Side-chain replacements in a minibinder against an XRE-family regulator

The binder covered a largely helical surface of a Streptomycetaceae transcriptional regulator with an XRE-family HTH domain, together with adjoining loops and short strands near the ends of its chain. The 94-residue minibinder met this surface mainly with its second helix and second strand. All structures here, and every gain, loss or unchanged result, were computed rather than measured.

Target sequence: MSNIRLSREVVERHARRSGDTSNRLISARTGIHEATLSHLFSGRRSPSLEVALLISNAYGTTVNELLQNAA

Starting binder: SLVEEILEKIEKVLKTGEEVEVPIILNDDDLLNEFLQELLEGSLAARSEGIDIEADLASSKDGIAIKLYSKKASEEEVEKALKIYRKFLEKIEQ

Predicted complex (target, then binder):
């Protein structure tokens, strides 16, 4: 069973540093649809490989930096 | 090698159609990202040839793993997919 999720806090911190202060702006930079971002930030499911890489590449960080274990 | 382990798992998911989990053990986060990027590029190239392999991130005891999903594929499709993935993944082993 997968326990890995995107860390909303970490993603939003990187996004703020780039000026992306809303899900709409994060969506524009990453290419991830807003509805998908909202779903991922709920923390119920692990991200796909593509989604994780879109975020890490958009903000110049690594997949491991963006992840957290599900609580 | 990691490349050969991944190719074996890709072969397994395509031959069986059953979910396969692949632990990825790399200590360097940048190298891990490069590997994951090539894995994604391989999947996109295979998809353009009609061979869909989906990948989700998962946890393992030692870090992250990749869960692979696919429909059961023909022998020809398996062989084509392995050639495609090898082309991308070999870049990491240089």
């Amino acid at each position: 069973m997968s326990n890995i999720r995107l860390s909303r806090e970490v993603v939003e911190r990187h996004a703020r540093r780039s000026g992306d202060t809303s899900n709409r702006l994060i969506s524009a930079r990453t290419g991830i649809h807003e509805a998908t971002l909202s779903h991922l930030f709920s923390g119920r499911r692990s991200p796909s490989l593509e989604v994780a890489l879109l975020i890490s590449n958009a903000y110049g960080t690594t997949v491991n930096e963006l992840l957290q274990n599900a609580a | 090698s990691l490349v050969e382990e991944i190719l074996e798992k890709i072969e397994k998911v395509l031959k069986t159609g059953e979910e396969v989990e692949v632990p990825i053990i790399l200590n360097d986060d940048d190298l891990l990202n490069e590997f994951l990027q090539e894995l994604l590029e391989g999947s996109l190239a295979a998809r353009s040839e009609g061979i869909d392999i989906e990948a989700d991130l998962a946890s393992s005891k030692d870090g992250i793993a990749i869960k692979l999903y696919s429909k059961k594929a023909s022998e020809e499709e398996v062989e084509k997919a392995l050639k495609i993935y090898r082309k991308f993944l070999e870049k990491i082993e240089q």

Each variant carried replacements in the binder and was compared with the current lead, initially the starting design.

With N33Y in the second helix and S59D in the second strand, predicted affinity fell sharply. Binder Asn33 had hydrogen-bonded to the target's Ser56 and Val63 backbone. The larger tyrosine lost both bonds and reached target Leu53 and Asn57 instead, while binder Gln37 lost its bond to Asn57. Asp59 added backbone bonds near the target's N-terminus, which evidently did not compensate.

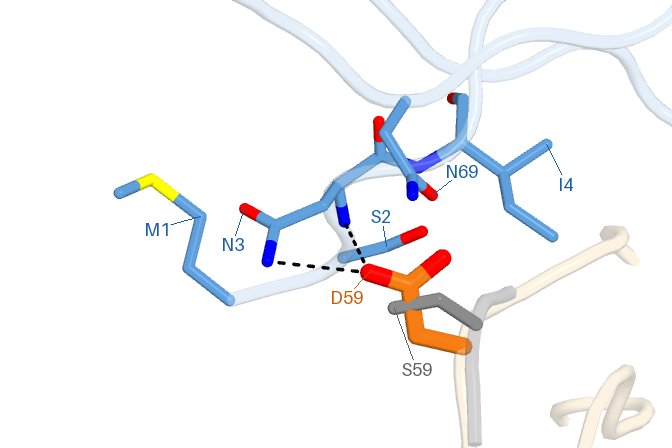
S59D beside target Ser2, Asn3 and Ile4, with the old side chain gray, the new one orange and target residues blue. Only one of the repeated predictions is pictured each time, with dashes for its possible hydrogen bonds; the discussion ignores those that don't recur across predictions.

D56P and A58L, both in the second strand, were predicted to be severely damaging. Both original residues had only grazed the target. Leu58 now touched target Met1 and Ser2, but binder Leu57 lost contact with target Pro47 and Ala52. Proline restricts the backbone and may have distorted the strand.

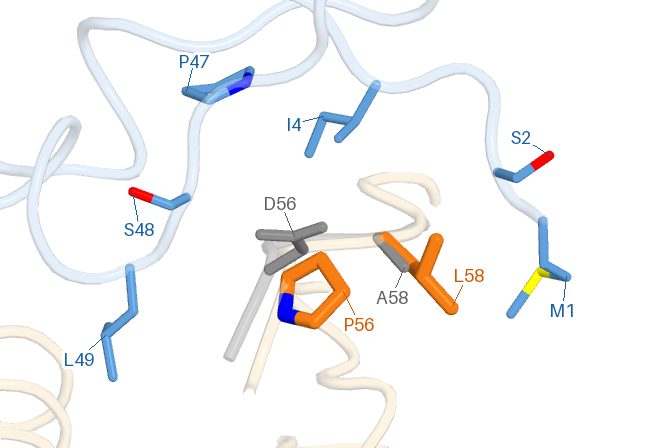
A58L and D56P with target Met1, Ser2, Pro47 and Leu49.

The helix replacements L32F and L40V lowered computed binding. Phe32 made fuller contact with target Asn64, and Val40 kept the leucine's partners, target Glu50 and Leu53, while adding Leu49. These contacts did not explain the loss, although valine's weak helix preference may have contributed.

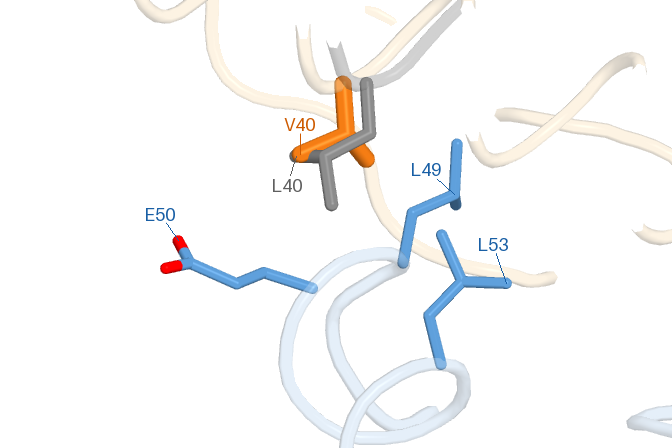
L40V with target Leu49, Glu50 and Leu53.

Predicted affinity was lower when D29N in the helix accompanied D56H in the strand. Asn29 preserved the hydrogen bond to target Asn64 and removed a negative charge near target Glu65, while His56 gained a bond to target Ser46. Both looked helpful and binder Leu57's lost contact with target Leu49 offered only a tentative explanation.

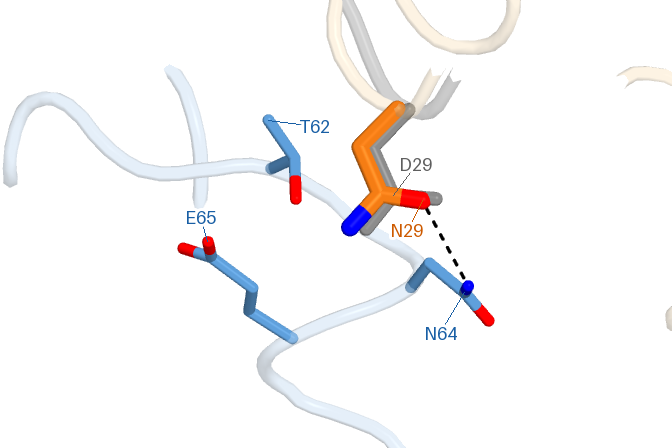
D29N with target Thr62, Asn64 and Glu65.

A55I and L57E in the second strand were predicted to destabilize the complex greatly. Ile55 kept alanine's backbone bond and contact with target Leu49. Glu57 occupied the leucine's place among target Pro47, Leu49, Ala52 and Leu67. Putting a carboxylate in such nonpolar surroundings probably cost hydration with little in return.

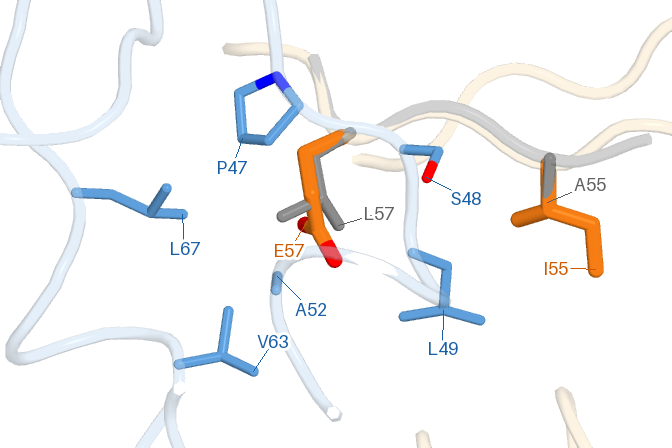
L57E and A55I with target Pro47, Leu49, Ala52 and Leu67.

Two helix replacements, N33Q and L40Q, were predicted to be tolerated. Gln33 retained the bonds to the target's Ser56 and Val63 backbone, suggesting that a longer amide could serve. Gln40 still lay against target Glu50 and Leu53, so this position did not seem to require a purely nonpolar side chain. The lead was unchanged.

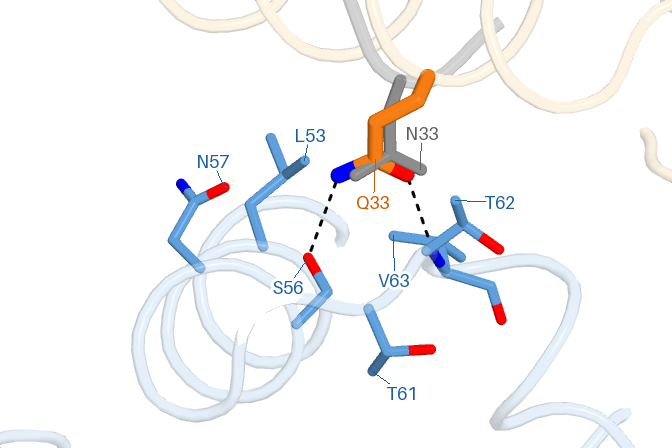
N33Q with target Ser56, Thr62 and Val63.

For S59Q, paired with K67I in the third strand, computed binding went down. Gln59 kept contact with target Ile4 and reached Asn69, but lost serine's bond to the target's Asn3 backbone. Binder position 67 went from a marginal contact with target Ser2 to none that persisted. Neither replacement could be blamed separately.

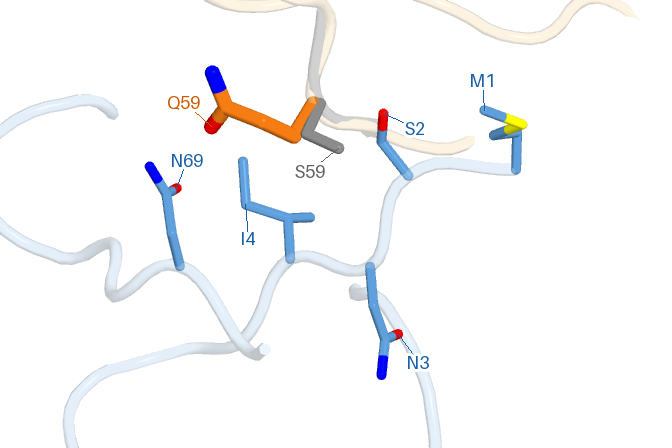
S59Q with target Asn3, Ile4 and Asn69.

D56R in the second strand and I66V in the third left predicted affinity about level. Arg56 bonded to the target's Ser46 backbone and touched Ser48, but brought a positive charge near target Arg45, perhaps cancelling the benefit. Val66 gave up a faint contact with target Leu49. Binder Leu57 also lost that contact here, so losing it was not always costly.

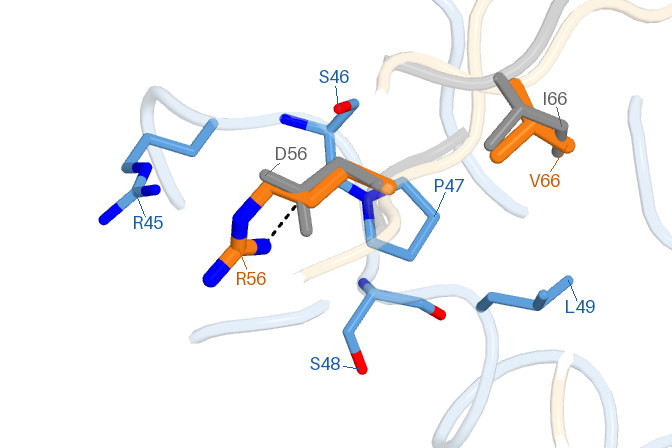
D56R and I66V with target Arg45, Ser46, Ser48 and Leu49.

Combining L40F in the helix with I66D in the third strand made predicted affinity far lower. No reliable binding arrangement emerged, so new contacts could not be assigned. The ring may have crowded target Glu50 and Leu53, or the aspartate may have disrupted a nonpolar site near target Leu49.

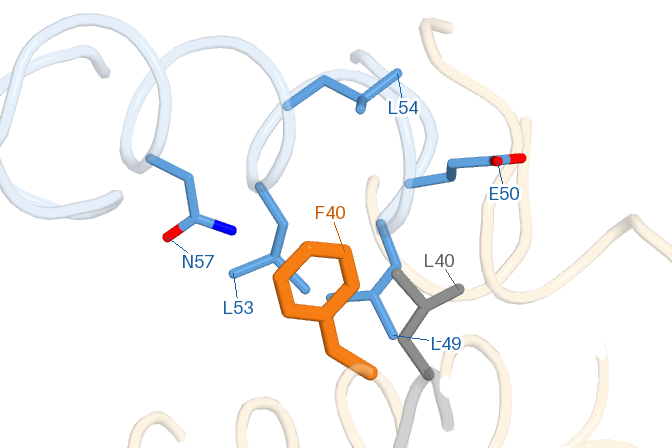
L40F, laid onto the earlier design's pose, with target Leu49, Glu50 and Leu53.

The strand replacements L57N and I66K brought a steep fall in computed binding. Asn57 no longer touched target Leu49 or Ala52, Lys66 only brushed the target, and binder Ala55 lost both its backbone bond and its contact with Leu49. As with glutamate, a polar residue at binder position 57 seemed ill suited to this hydrophobic patch, though Lys66 may have shared responsibility.

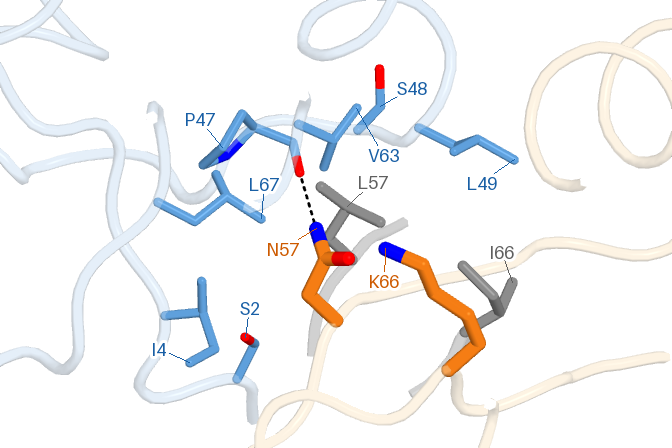
L57N and I66K with target Pro47, Leu49, Val63 and Leu67.

L39Q and L40K in the helix were predicted to destabilize the complex. Gln39 still touched target Leu49, but offered it a polar group in place of leucine. Lys40 formed no salt bridge with target Glu50 and kept only the Leu53 contact. Binder Asn33 also lost its bond to target Ser56, suggesting a wider disturbance. The starting design remained the lead.

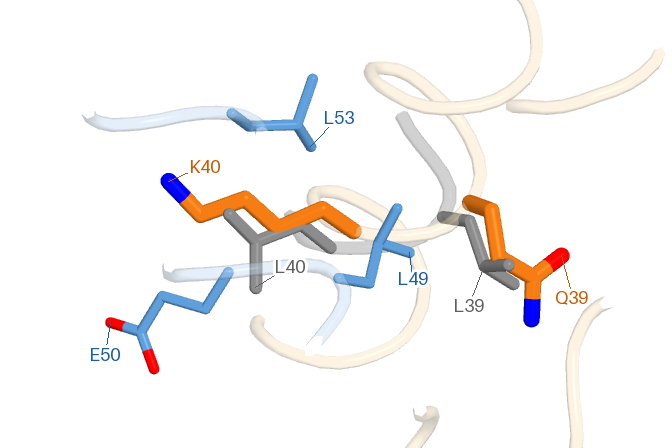
L40K and L39Q with target Leu49, Glu50 and Leu53.

With D30R in the helix and A55P in the second strand, predicted affinity rose. Asp30 had scarcely reached target Thr62, whereas the longer arginine rested against it and bonded to the target's Gly60 backbone. Pro55, lacking an amide hydrogen, stayed against target Leu49 without alanine's backbone bond. Binder Leu57 lost its backbone bond to target Pro47 but gained contact with Ser48, and binder Ile66 settled against Leu49. The new contacts may have outweighed the lost bonds. Both replacements were carried forward as the current lead.

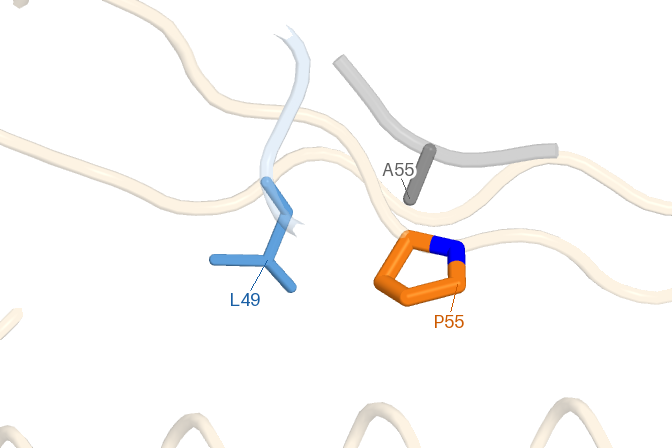
A55P with target Leu49.

F35Y in the helix and I64L in the third strand were predicted to be advantageous. Neither aromatic residue at binder position 35 made lasting contact with the target. Leu64 exchanged isoleucine's contacts with target Ile4 and Leu67 for one with target Asn64. That exchange did not obviously explain the gain, and an effect within the binder's fold was possible. This variant became the current lead.

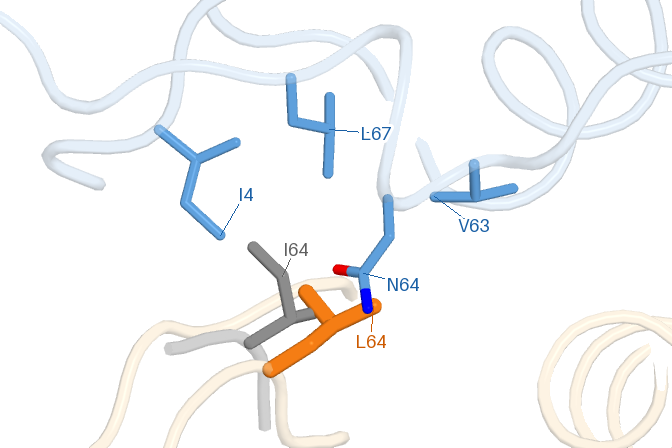
I64L with target Ile4, Val63, Asn64 and Leu67.

Computed binding held steady with L2M in the first helix and L40H in the second. Binder position 2 stayed off the interface. His40 kept contact with target Glu50 and Leu53 and added Leu49, while binder Leu36 lost contact with Leu53. A small polar ring apparently fitted without net benefit, and the pair was not kept.

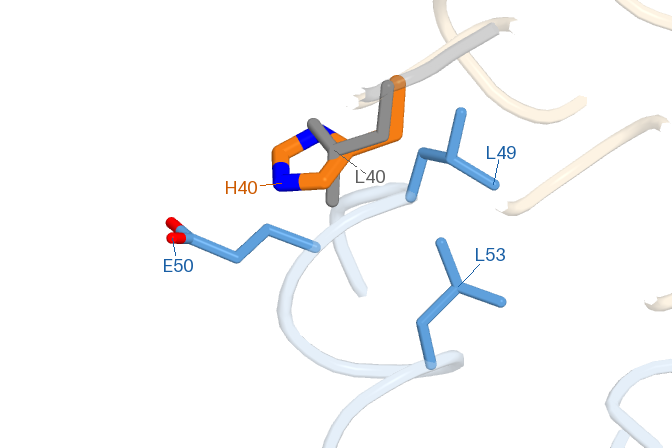
L40H with target Leu49, Glu50 and Leu53.

When D29V joined N33Q in the helix, predicted affinity fell. Gln33 again preserved both hydrogen bonds, but Val29 lost the bond to target Asn64 and only skimmed Thr62. Since N33Q had been tolerated in another pairing, the loss of aspartate's polar contact was the likelier cause.

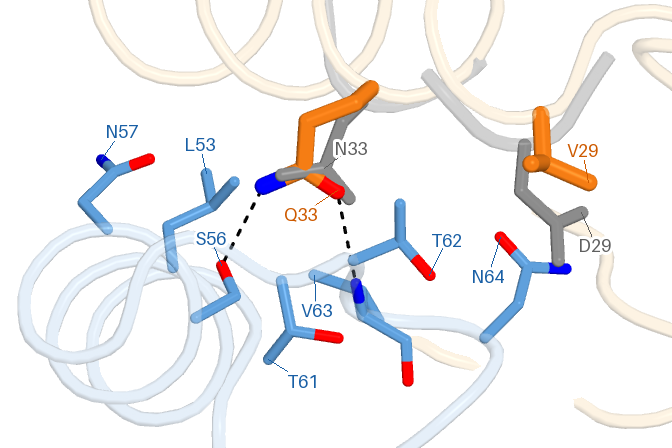
N33Q and D29V with target Ser56, Thr62, Val63 and Asn64.

V13A in the first helix and S59Q in the second strand had little effect on predicted affinity. Binder position 13 lay away from the target, and Gln59 touched target Ile4 and Asn69. In this lead, binder Ser59 already lacked its bond to target Asn3, so there may have been less to lose than before.

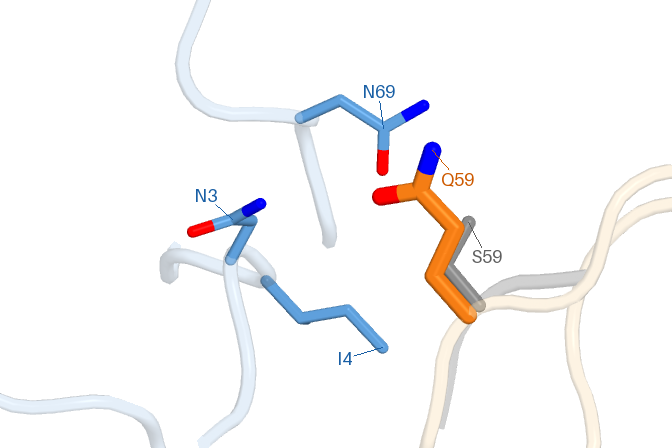
S59Q with target Asn3, Ile4 and Asn69.

S59Q with the loop replacement A73Q was likewise predicted to be tolerated. Binder position 73 made no lasting target contact. Gln59 stayed against target Ile4 and hydrogen-bonded to Asn69, without evident gain, perhaps because water competes well for such amides. The lead did not change.

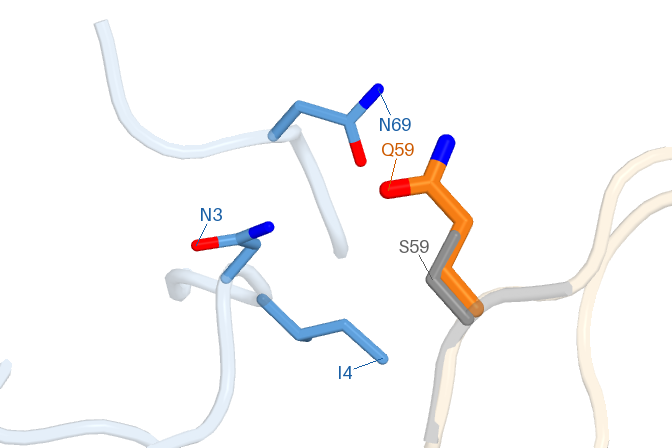
S59Q with target Asn3, Ile4 and Asn69.

The best design overall carried D30R, F35Y, A55P and I64L. Its interface was modelled with confidence, and its predicted affinity was far higher than that of the starting design.

Final binder: SLVEEILEKIEKVLKTGEEVEVPIILNDDRLLNEYLQELLEGSLAARSEGIDIEPDLASSKDGLAIKLYSKKASEEEVEKALKIYRKFLEKIEQ

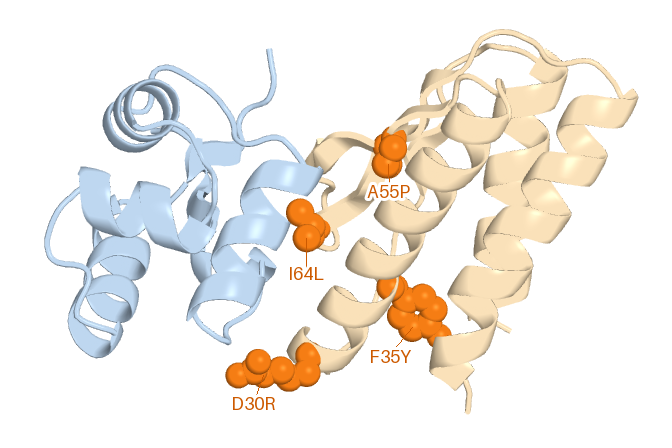
The final complex, with the target pale blue, the binder pale orange and side chains that differ from the start as orange spheres.

For this target, the predictions favored nonpolar coverage of Leu49 and Leu53, supplied by binder Leu36, Pro55, Leu57 and Ile66. Binder position 40, beside target Glu50 and Leu53, accepted leucine, glutamine or histidine. Along the polar border, they favored an amide at binder position 33 for the target's Ser56 and Val63 backbone, and aspartate at binder position 29 for target Asn64. Binder Gln37 bonded to target Asn57 and binder Arg30 reached the target's Gly60 backbone. Arg30 and Pro55 were favored only as a pair, as were Tyr35 and Leu64.

The predictions argued most strongly against variants with polar or charged residues at binder positions 57 and 66, tyrosine at 33 or proline at 56, although each came with a second replacement. Extra hydrogen bonds near the target's chain ends brought no computed gain, so preserving the hydrophobic center and its polar border appeared to matter more.